# Nanobody design against Campylobacterota UMP kinase

Target, UMP kinase from Campylobacterota (possibly a single domain): MGSDLIIKATKVDGIYDKDPNKFKDAKKLDTLSYNDALIGDIEVMDDTAISLAKDNKLPIVVCNMFKKGNLLQVIKHQQGVFSMVK

Starting nanobody, numbered sequentially along the chain: QVQLVESGGGLVRTGGSLRLSCAASGSSYSISGVKWYRQAPGLQREWIATIRSTRPNKYASSVEGRFTGSRENEETVYLYLNNLEPEDTAVYYCEVYILSTRRNYWGQGTQVTVSS

In silico complex, binder last:
Amino acid sequence: MGSDLIIKATKVDGIYDKDPNKFKDAKKLDTLSYNDALIGDIEVMDDTAISLAKDNKLPIVVCNMFKKGNLLQVIKHQQGVFSMVK
Amino acid sequence: QVQLVESGGGLVRTGGSLRLSCAASGSSYSISGVKWYRQAPGLQREWIATIRSTRPNKYASSVEGRFTGSRENEETVYLYLNNLEPEDTAVYYCEVYILSTRRNYWGQGTQVTVSS
């Protein structure tokens, strides 16, 4: 990779402010801090992994692996549909 | 307009039990992370528990094994206080982080009094 990133591939388009399957007004968050992810009880990764990423200044990208072509767009071009924790 | 309400406090004898609740009201907000604190008269506010929906709860050593948190739903969290002692007498507060506002919110507190 040309950049050091952590990729968390999921079934949803990224991180939302509430469960988009339960709430019609859920909004995808384009960027979160590491503290937001730790405090907000979002299911990105376990707390140890998030804390380690924070300590090493490694951004975490959360993206939908089941959207055709999305994972490649995110990995190669930092495009497509995703949320970033940094 | 998030409004937090702690409830369930009261007077109980040593060895007794109480169930505290922390509820968010107002619109479609979801409680993500909940921290419980207490403040005894003349002392600083003390963290006692962190309740998570997808990860193990964490507890201060002073309450571990006696207090148990659980999540009722996306708007309400409980803290079960067991084997209470007079030293547990305090006002109990919950603190909630709301992702949509990226802010922490506090309730007004609920009094717990443990008599001999």

All structures and outcomes here are computed, and none has been tested experimentally.

## Trial 1: Leu99→Gly

Leu99, in the binder's CDR3, has no known partners because the starting design cannot be placed reliably on the target. Removing its side chain ranks worse, and the start remains the baseline. Placement stays uncertain, but glycine may cost nonpolar surface or loosen the loop.

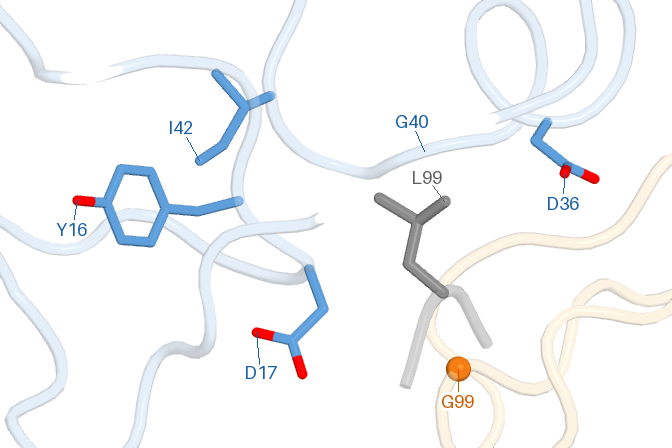
Leu99→Gly near target Tyr16, Asp17 and Asp36, with the old side chain gray, the new one orange and target residues blue. Throughout, dashed lines are the polar contacts of just the one model drawn; the text goes by what most predictions agree on, which may be fewer bonds.

## Trial 2: Arg52→Asn

Asparagine shortens and neutralizes Arg52 in CDR2, whose contacts are likewise unknown. The variant scores below the baseline and is dropped. Without a dependable model of the complex, the cause is unclear.

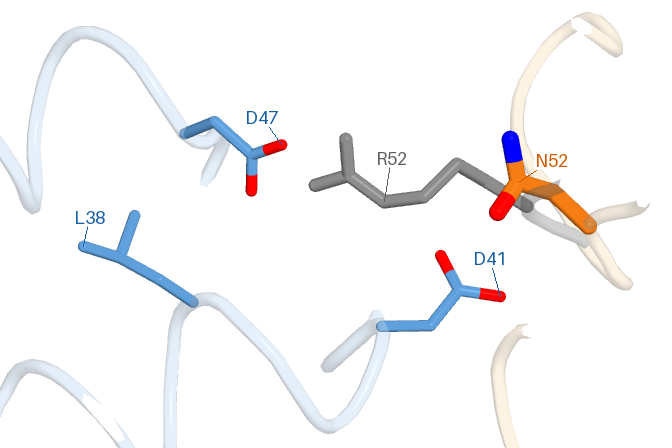
Arg52→Asn with target Leu38, Asp41 and Asp47.

## Trial 3: Leu99→Phe

Leu99 becomes a larger, aromatic residue. Predicted binding is weaker, so leucine stays. The binding mode is still unresolved, but losses with both glycine and phenylalanine suggest a preference for leucine's size or shape.

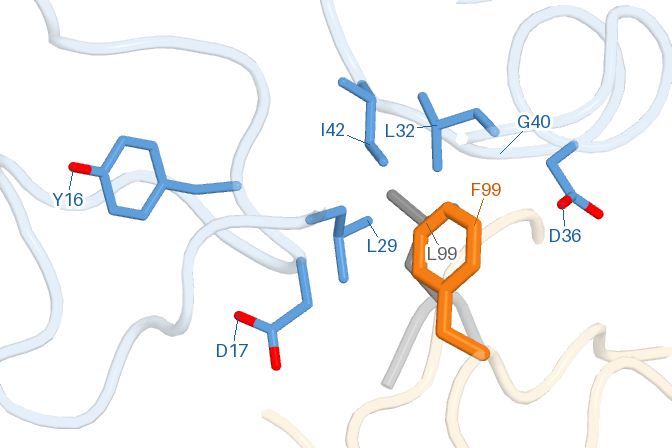
Leu99→Phe with target residues including Asp17, Leu29 and Leu32.

## Trial 4: Arg52→Leu

Here Arg52 gives way to a nonpolar side chain. The mutation is predicted to be tolerated but is not adopted, and placement remains uncertain. Leucine is also uncharged, so loss of charge alone probably does not explain the asparagine result.

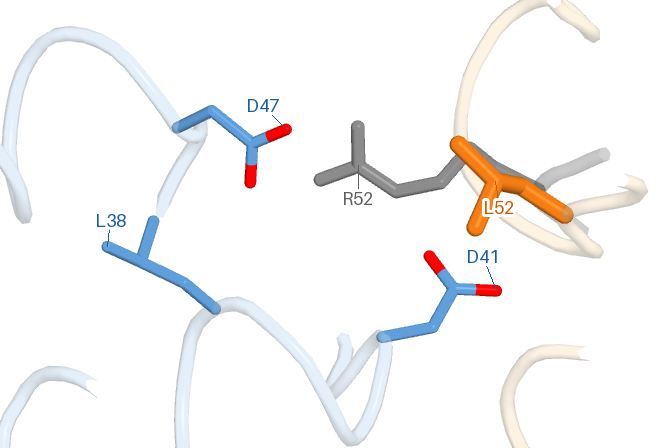
Arg52→Leu beside target Leu38, Asp41 and Asp47.

## Trial 5: Ser100→Thr

Threonine adds a methyl group to Ser100 in CDR3, another residue without established partners. The ranking hardly moves, and serine stays. This conservative change leaves the complex as ill-defined as before.

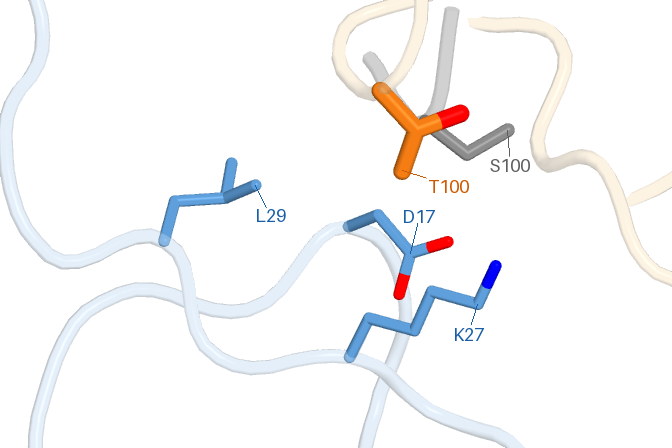
Ser100→Thr with target Asp17, Lys27 and Leu29.

## Trial 6: Tyr97→Phe

Tyr97 in CDR3, whose contacts are also undefined, loses its hydroxyl. The variant ranks better and becomes the baseline. The binder now adopts a credible pose, with Phe97 against the target's helical residues Asp36, Ile39 and Gly40. A plain ring may suit this patch because it avoids the cost of burying a hydroxyl.

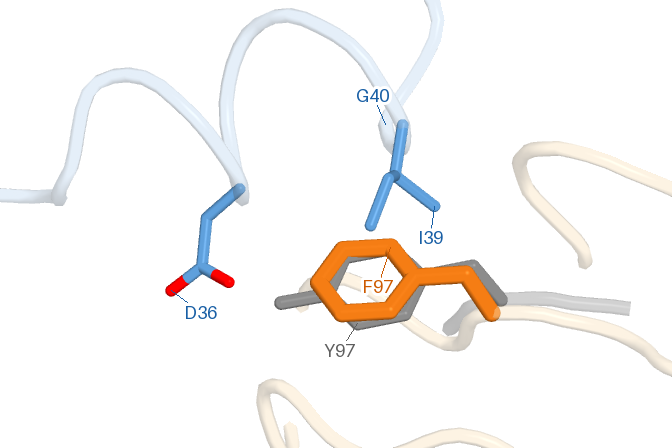
Tyr97→Phe with target Asp36, Ile39 and Gly40.

## Trial 7: Leu99→Asp

In the new baseline, Leu99 rests against target Asp17 and Leu29. Aspartate is predicted to be highly damaging and is discarded. The binder can no longer be placed reliably, plausibly because a carboxylate gives up nonpolar contact with Leu29 and repels Asp17.

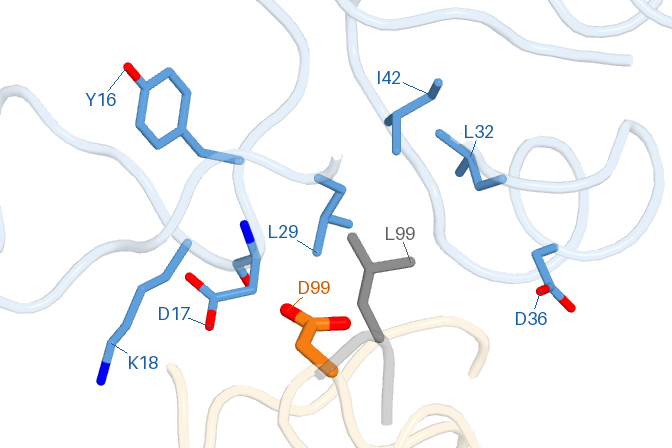
Leu99→Asp laid onto the baseline's pose, with target residues including Asp17, Leu29 and Leu32.

## Trial 8: Arg102→Gly

Arg102 in CDR3 hydrogen-bonds to the backbone of Thr31, on a target strand. With glycine, the design scores far below the baseline and is dropped. No dependable pose remains, perhaps because that bond is gone and the loop is more flexible.

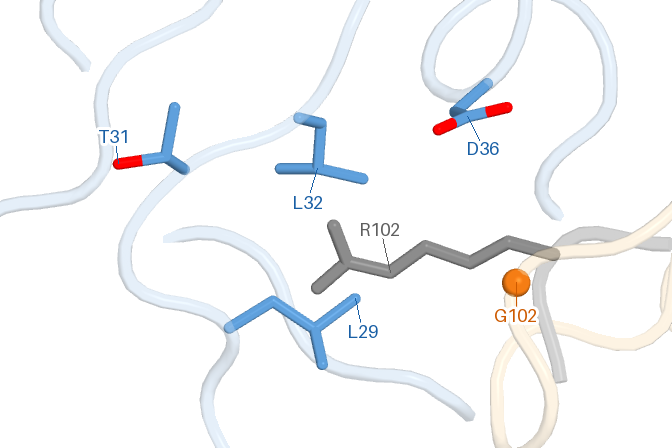
Arg102→Gly with target Leu29, Thr31, Leu32 and Asp36.

## Trial 9: Thr54→Asp

Thr54 in CDR2 hydrogen-bonds to target Asp41 through both backbone and side chain, and touches Glu43. Aspartate is expected to reduce affinity sharply, so threonine stays. The pose becomes uncertain, most likely because the new negative charge faces an already acidic loop.

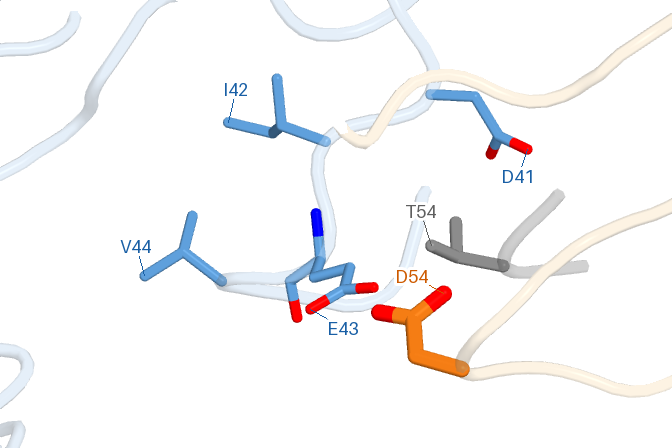
Thr54→Asp with target Asp41, Ile42, Glu43 and Val44.

## Trial 10: Arg102→Leu

Leucine replaces Arg102, the hydrogen-bond partner of the target's Thr31 backbone. It ranks worse, though less severely than glycine, and is not kept. Placement is again unreliable. Bulk may compensate in part, but neither replacement has a side chain that can donate the bond.

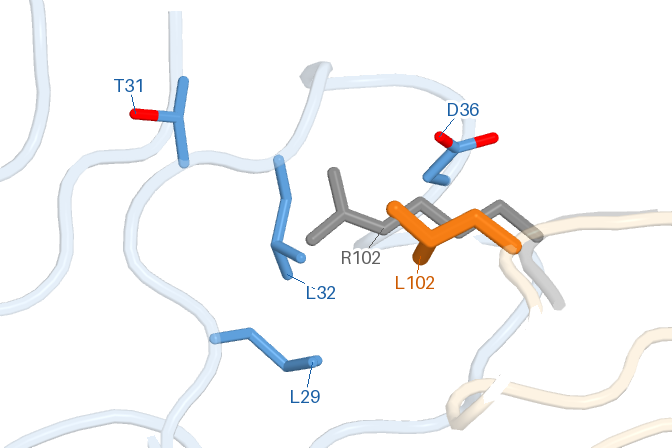
Arg102→Leu beside target Leu29, Thr31, Leu32 and Asp36.

## Trial 11: Ser28→Arg

The backbone of Ser28 in CDR1 hydrogen-bonds to target Lys18. Arginine scores level with the baseline, which stands. Arg28 only grazes Lys18, and binder Ser32 loses its hydrogen bond to the target's Gly40 backbone. Neither bond seems essential.

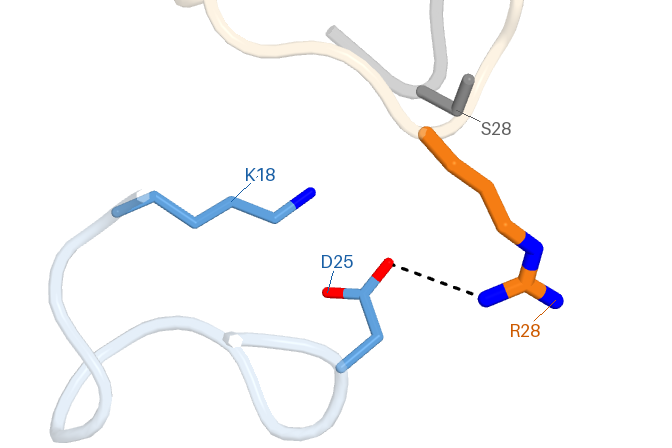
Ser28→Arg with target Lys18 and Asp25.

## Trial 12: Phe97→Arg

Arginine replaces the ring that lies on target Asp36, Ile39 and Gly40. Predicted binding is about the same, and phenylalanine is retained. Arg97 forms a salt bridge with Asp36 but leaves the other two residues.

Elsewhere, binder Arg71 takes over from Arg55 in pairing with target Asp41, and Arg55 bonds to the target's Ala37 backbone. Binder Ser30 meets target Lys18, while Ser32 leaves target Gly40. Charge pairing apparently offsets the lost nonpolar contact.

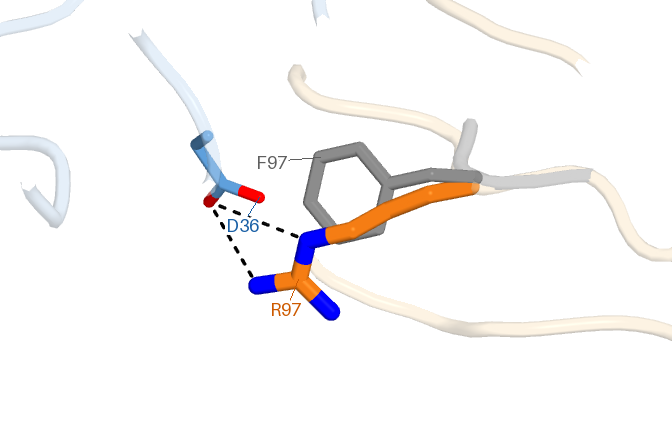
Phe97→Arg with target Asp36, the old binder laid onto the new pose.

## Trial 13: Ser30→Asp

Ser30 in CDR1 only brushes target Asp17 and Lys18. Aspartate makes no real difference to the ranking and is not carried forward. It sits against Lys18 without a salt bridge, and any attraction may be cancelled by nearby Asp17.

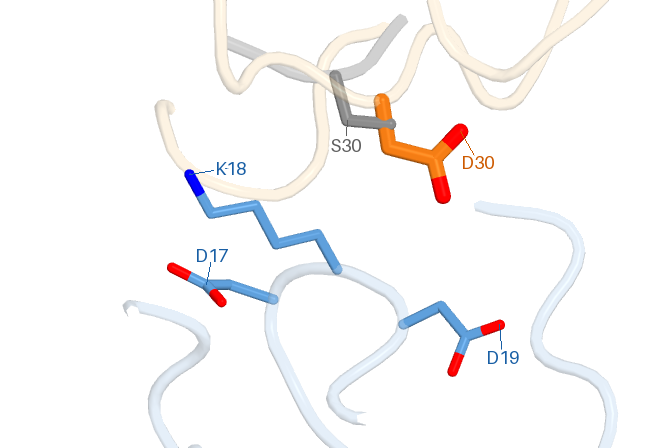
Ser30→Asp with target Asp17, Lys18 and Asp19.

## Trial 14: Ser53→Lys

Ser53 in CDR2 hydrogen-bonds to target Asp41 through its backbone and its hydroxyl. Lysine ranks far better and enters the baseline. It keeps the backbone bond and lies against Asp41, while binder Ser30 settles onto target Lys18. Binder Thr54 loses its bonds to Asp41, and Ser32 its bond to target Gly40.

These contacts do not readily explain so large a gain. No new salt bridge appears, though added positive charge may suit this acidic surface.

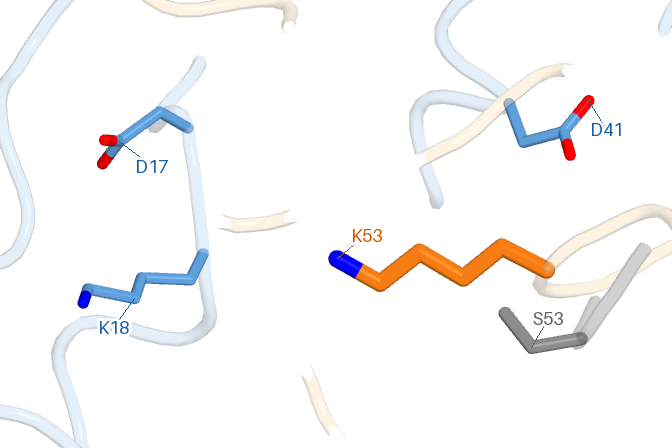
Ser53→Lys with target Asp17, Lys18 and Asp41.

## Trial 15: Phe97→Pro

Proline removes the aromatic ring from target Asp36, Ile39 and Gly40. Predicted binding is much weaker, so Phe97 stays. The binder loses its defined pose. Proline probably offers neither phenylalanine's surface nor arginine's salt bridge, and may distort the backbone at the base of CDR3.

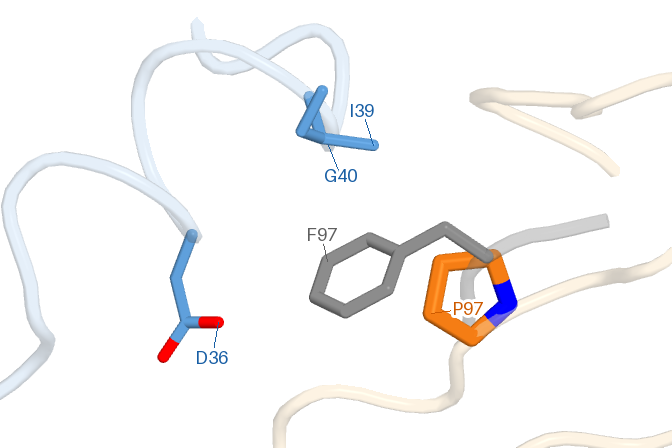
Phe97→Pro with target Asp36, Ile39 and Gly40.

## Trial 16: Ser100→Arg

Ser100 touches only Asp17 on the target. Arginine is predicted to be advantageous, and this variant becomes the baseline. Arg100 forms a salt bridge with Asp17, lies along Lys27 and hydrogen-bonds to the Asp25 backbone. Binder Ser32 also gains a bond to the target's Ile39 backbone.

Length and charge, which threonine did not supply, likely account for the gain and outweigh repulsion from nearby target Lys18.

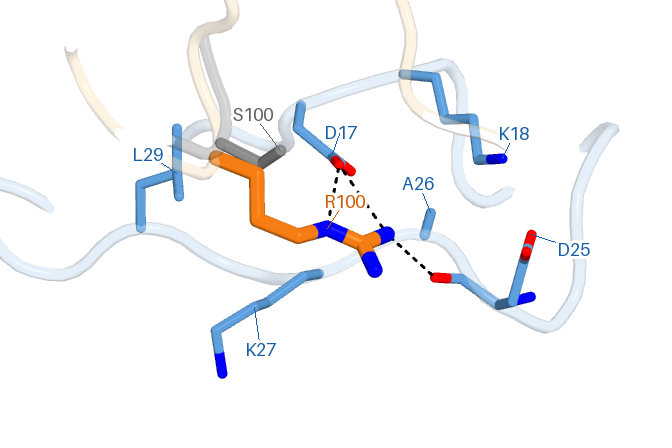
Ser100→Arg with target residues including Asp17, Lys18, Asp25 and Lys27.

## Trial 17: Thr54→Ile

In this baseline, Thr54 contacts only target Glu43. Isoleucine ranks about the same and is not adopted. It touches Glu43 and Asp41, bonding to the latter through its backbone. Binder Lys53 gains a bond to the target's Asp17 backbone, and Arg55 rearranges its bonding to Asp41, but binder Ser32 and Gly33 lose their bonds to target Ile39.

The exchanges seem to balance. The hydroxyl looks dispensable here, which supports charge as the problem with aspartate.

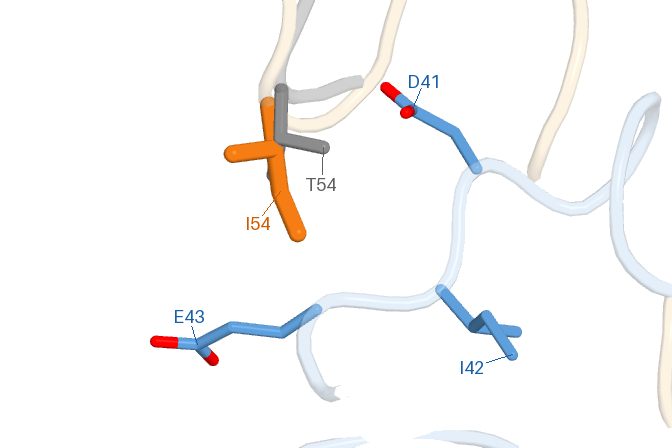
Thr54→Ile with target Asp41, Ile42 and Glu43.

## Final design

The best design carries Ser53→Lys/Tyr97→Phe/Ser100→Arg. It ranks far better than the start, and its predicted interface is moderately confident.

Final sequence: QVQLVESGGGLVRTGGSLRLSCAASGSSYSISGVKWYRQAPGLQREWIATIRKTRPNKYASSVEGRFTGSRENEETVYLYLNNLEPEDTAVYYCEVFILRTRRNYWGQGTQVTVSS

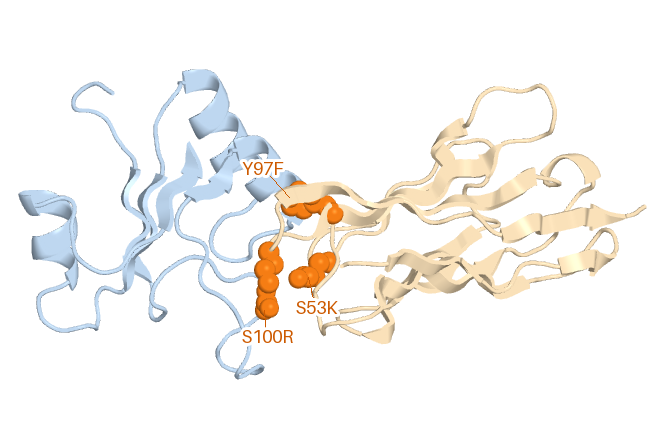
The final complex, with the target pale blue, the binder pale orange and side chains that differ from the start as orange spheres.

## What the target wants from a binder

The predictions favor positive charge facing the target's acidic residues. In CDR2, Lys53 lies against target Asp41, while Arg52 and Arg55 form salt bridges with Asp41 and Asp47. Their individual importance is less clear: position 55 is untested, and leucine is tolerated at 52 in the starting design. In CDR3, long side chains that donate hydrogen bonds are favored, with Arg100 reaching target Asp17 and Asp25, and Arg102 the Thr31 backbone.

Nonpolar contact comes from Leu99, a medium-sized side chain against target Leu29 and Leu32, and from Phe97 over target Ile39 and Gly40. Arginine does about as well at 97, apparently by pairing with Asp36. In CDR1, Ser32 and Gly33 bond to the target's Ile39 backbone, while positions 28 and 30 tolerate the replacements tried.

The predictions disfavor aspartate at 54 or 99, both close to target carboxylates. They also argue against asparagine at 52, proline or tyrosine at 97, glycine or phenylalanine at 99, and glycine or leucine at 102.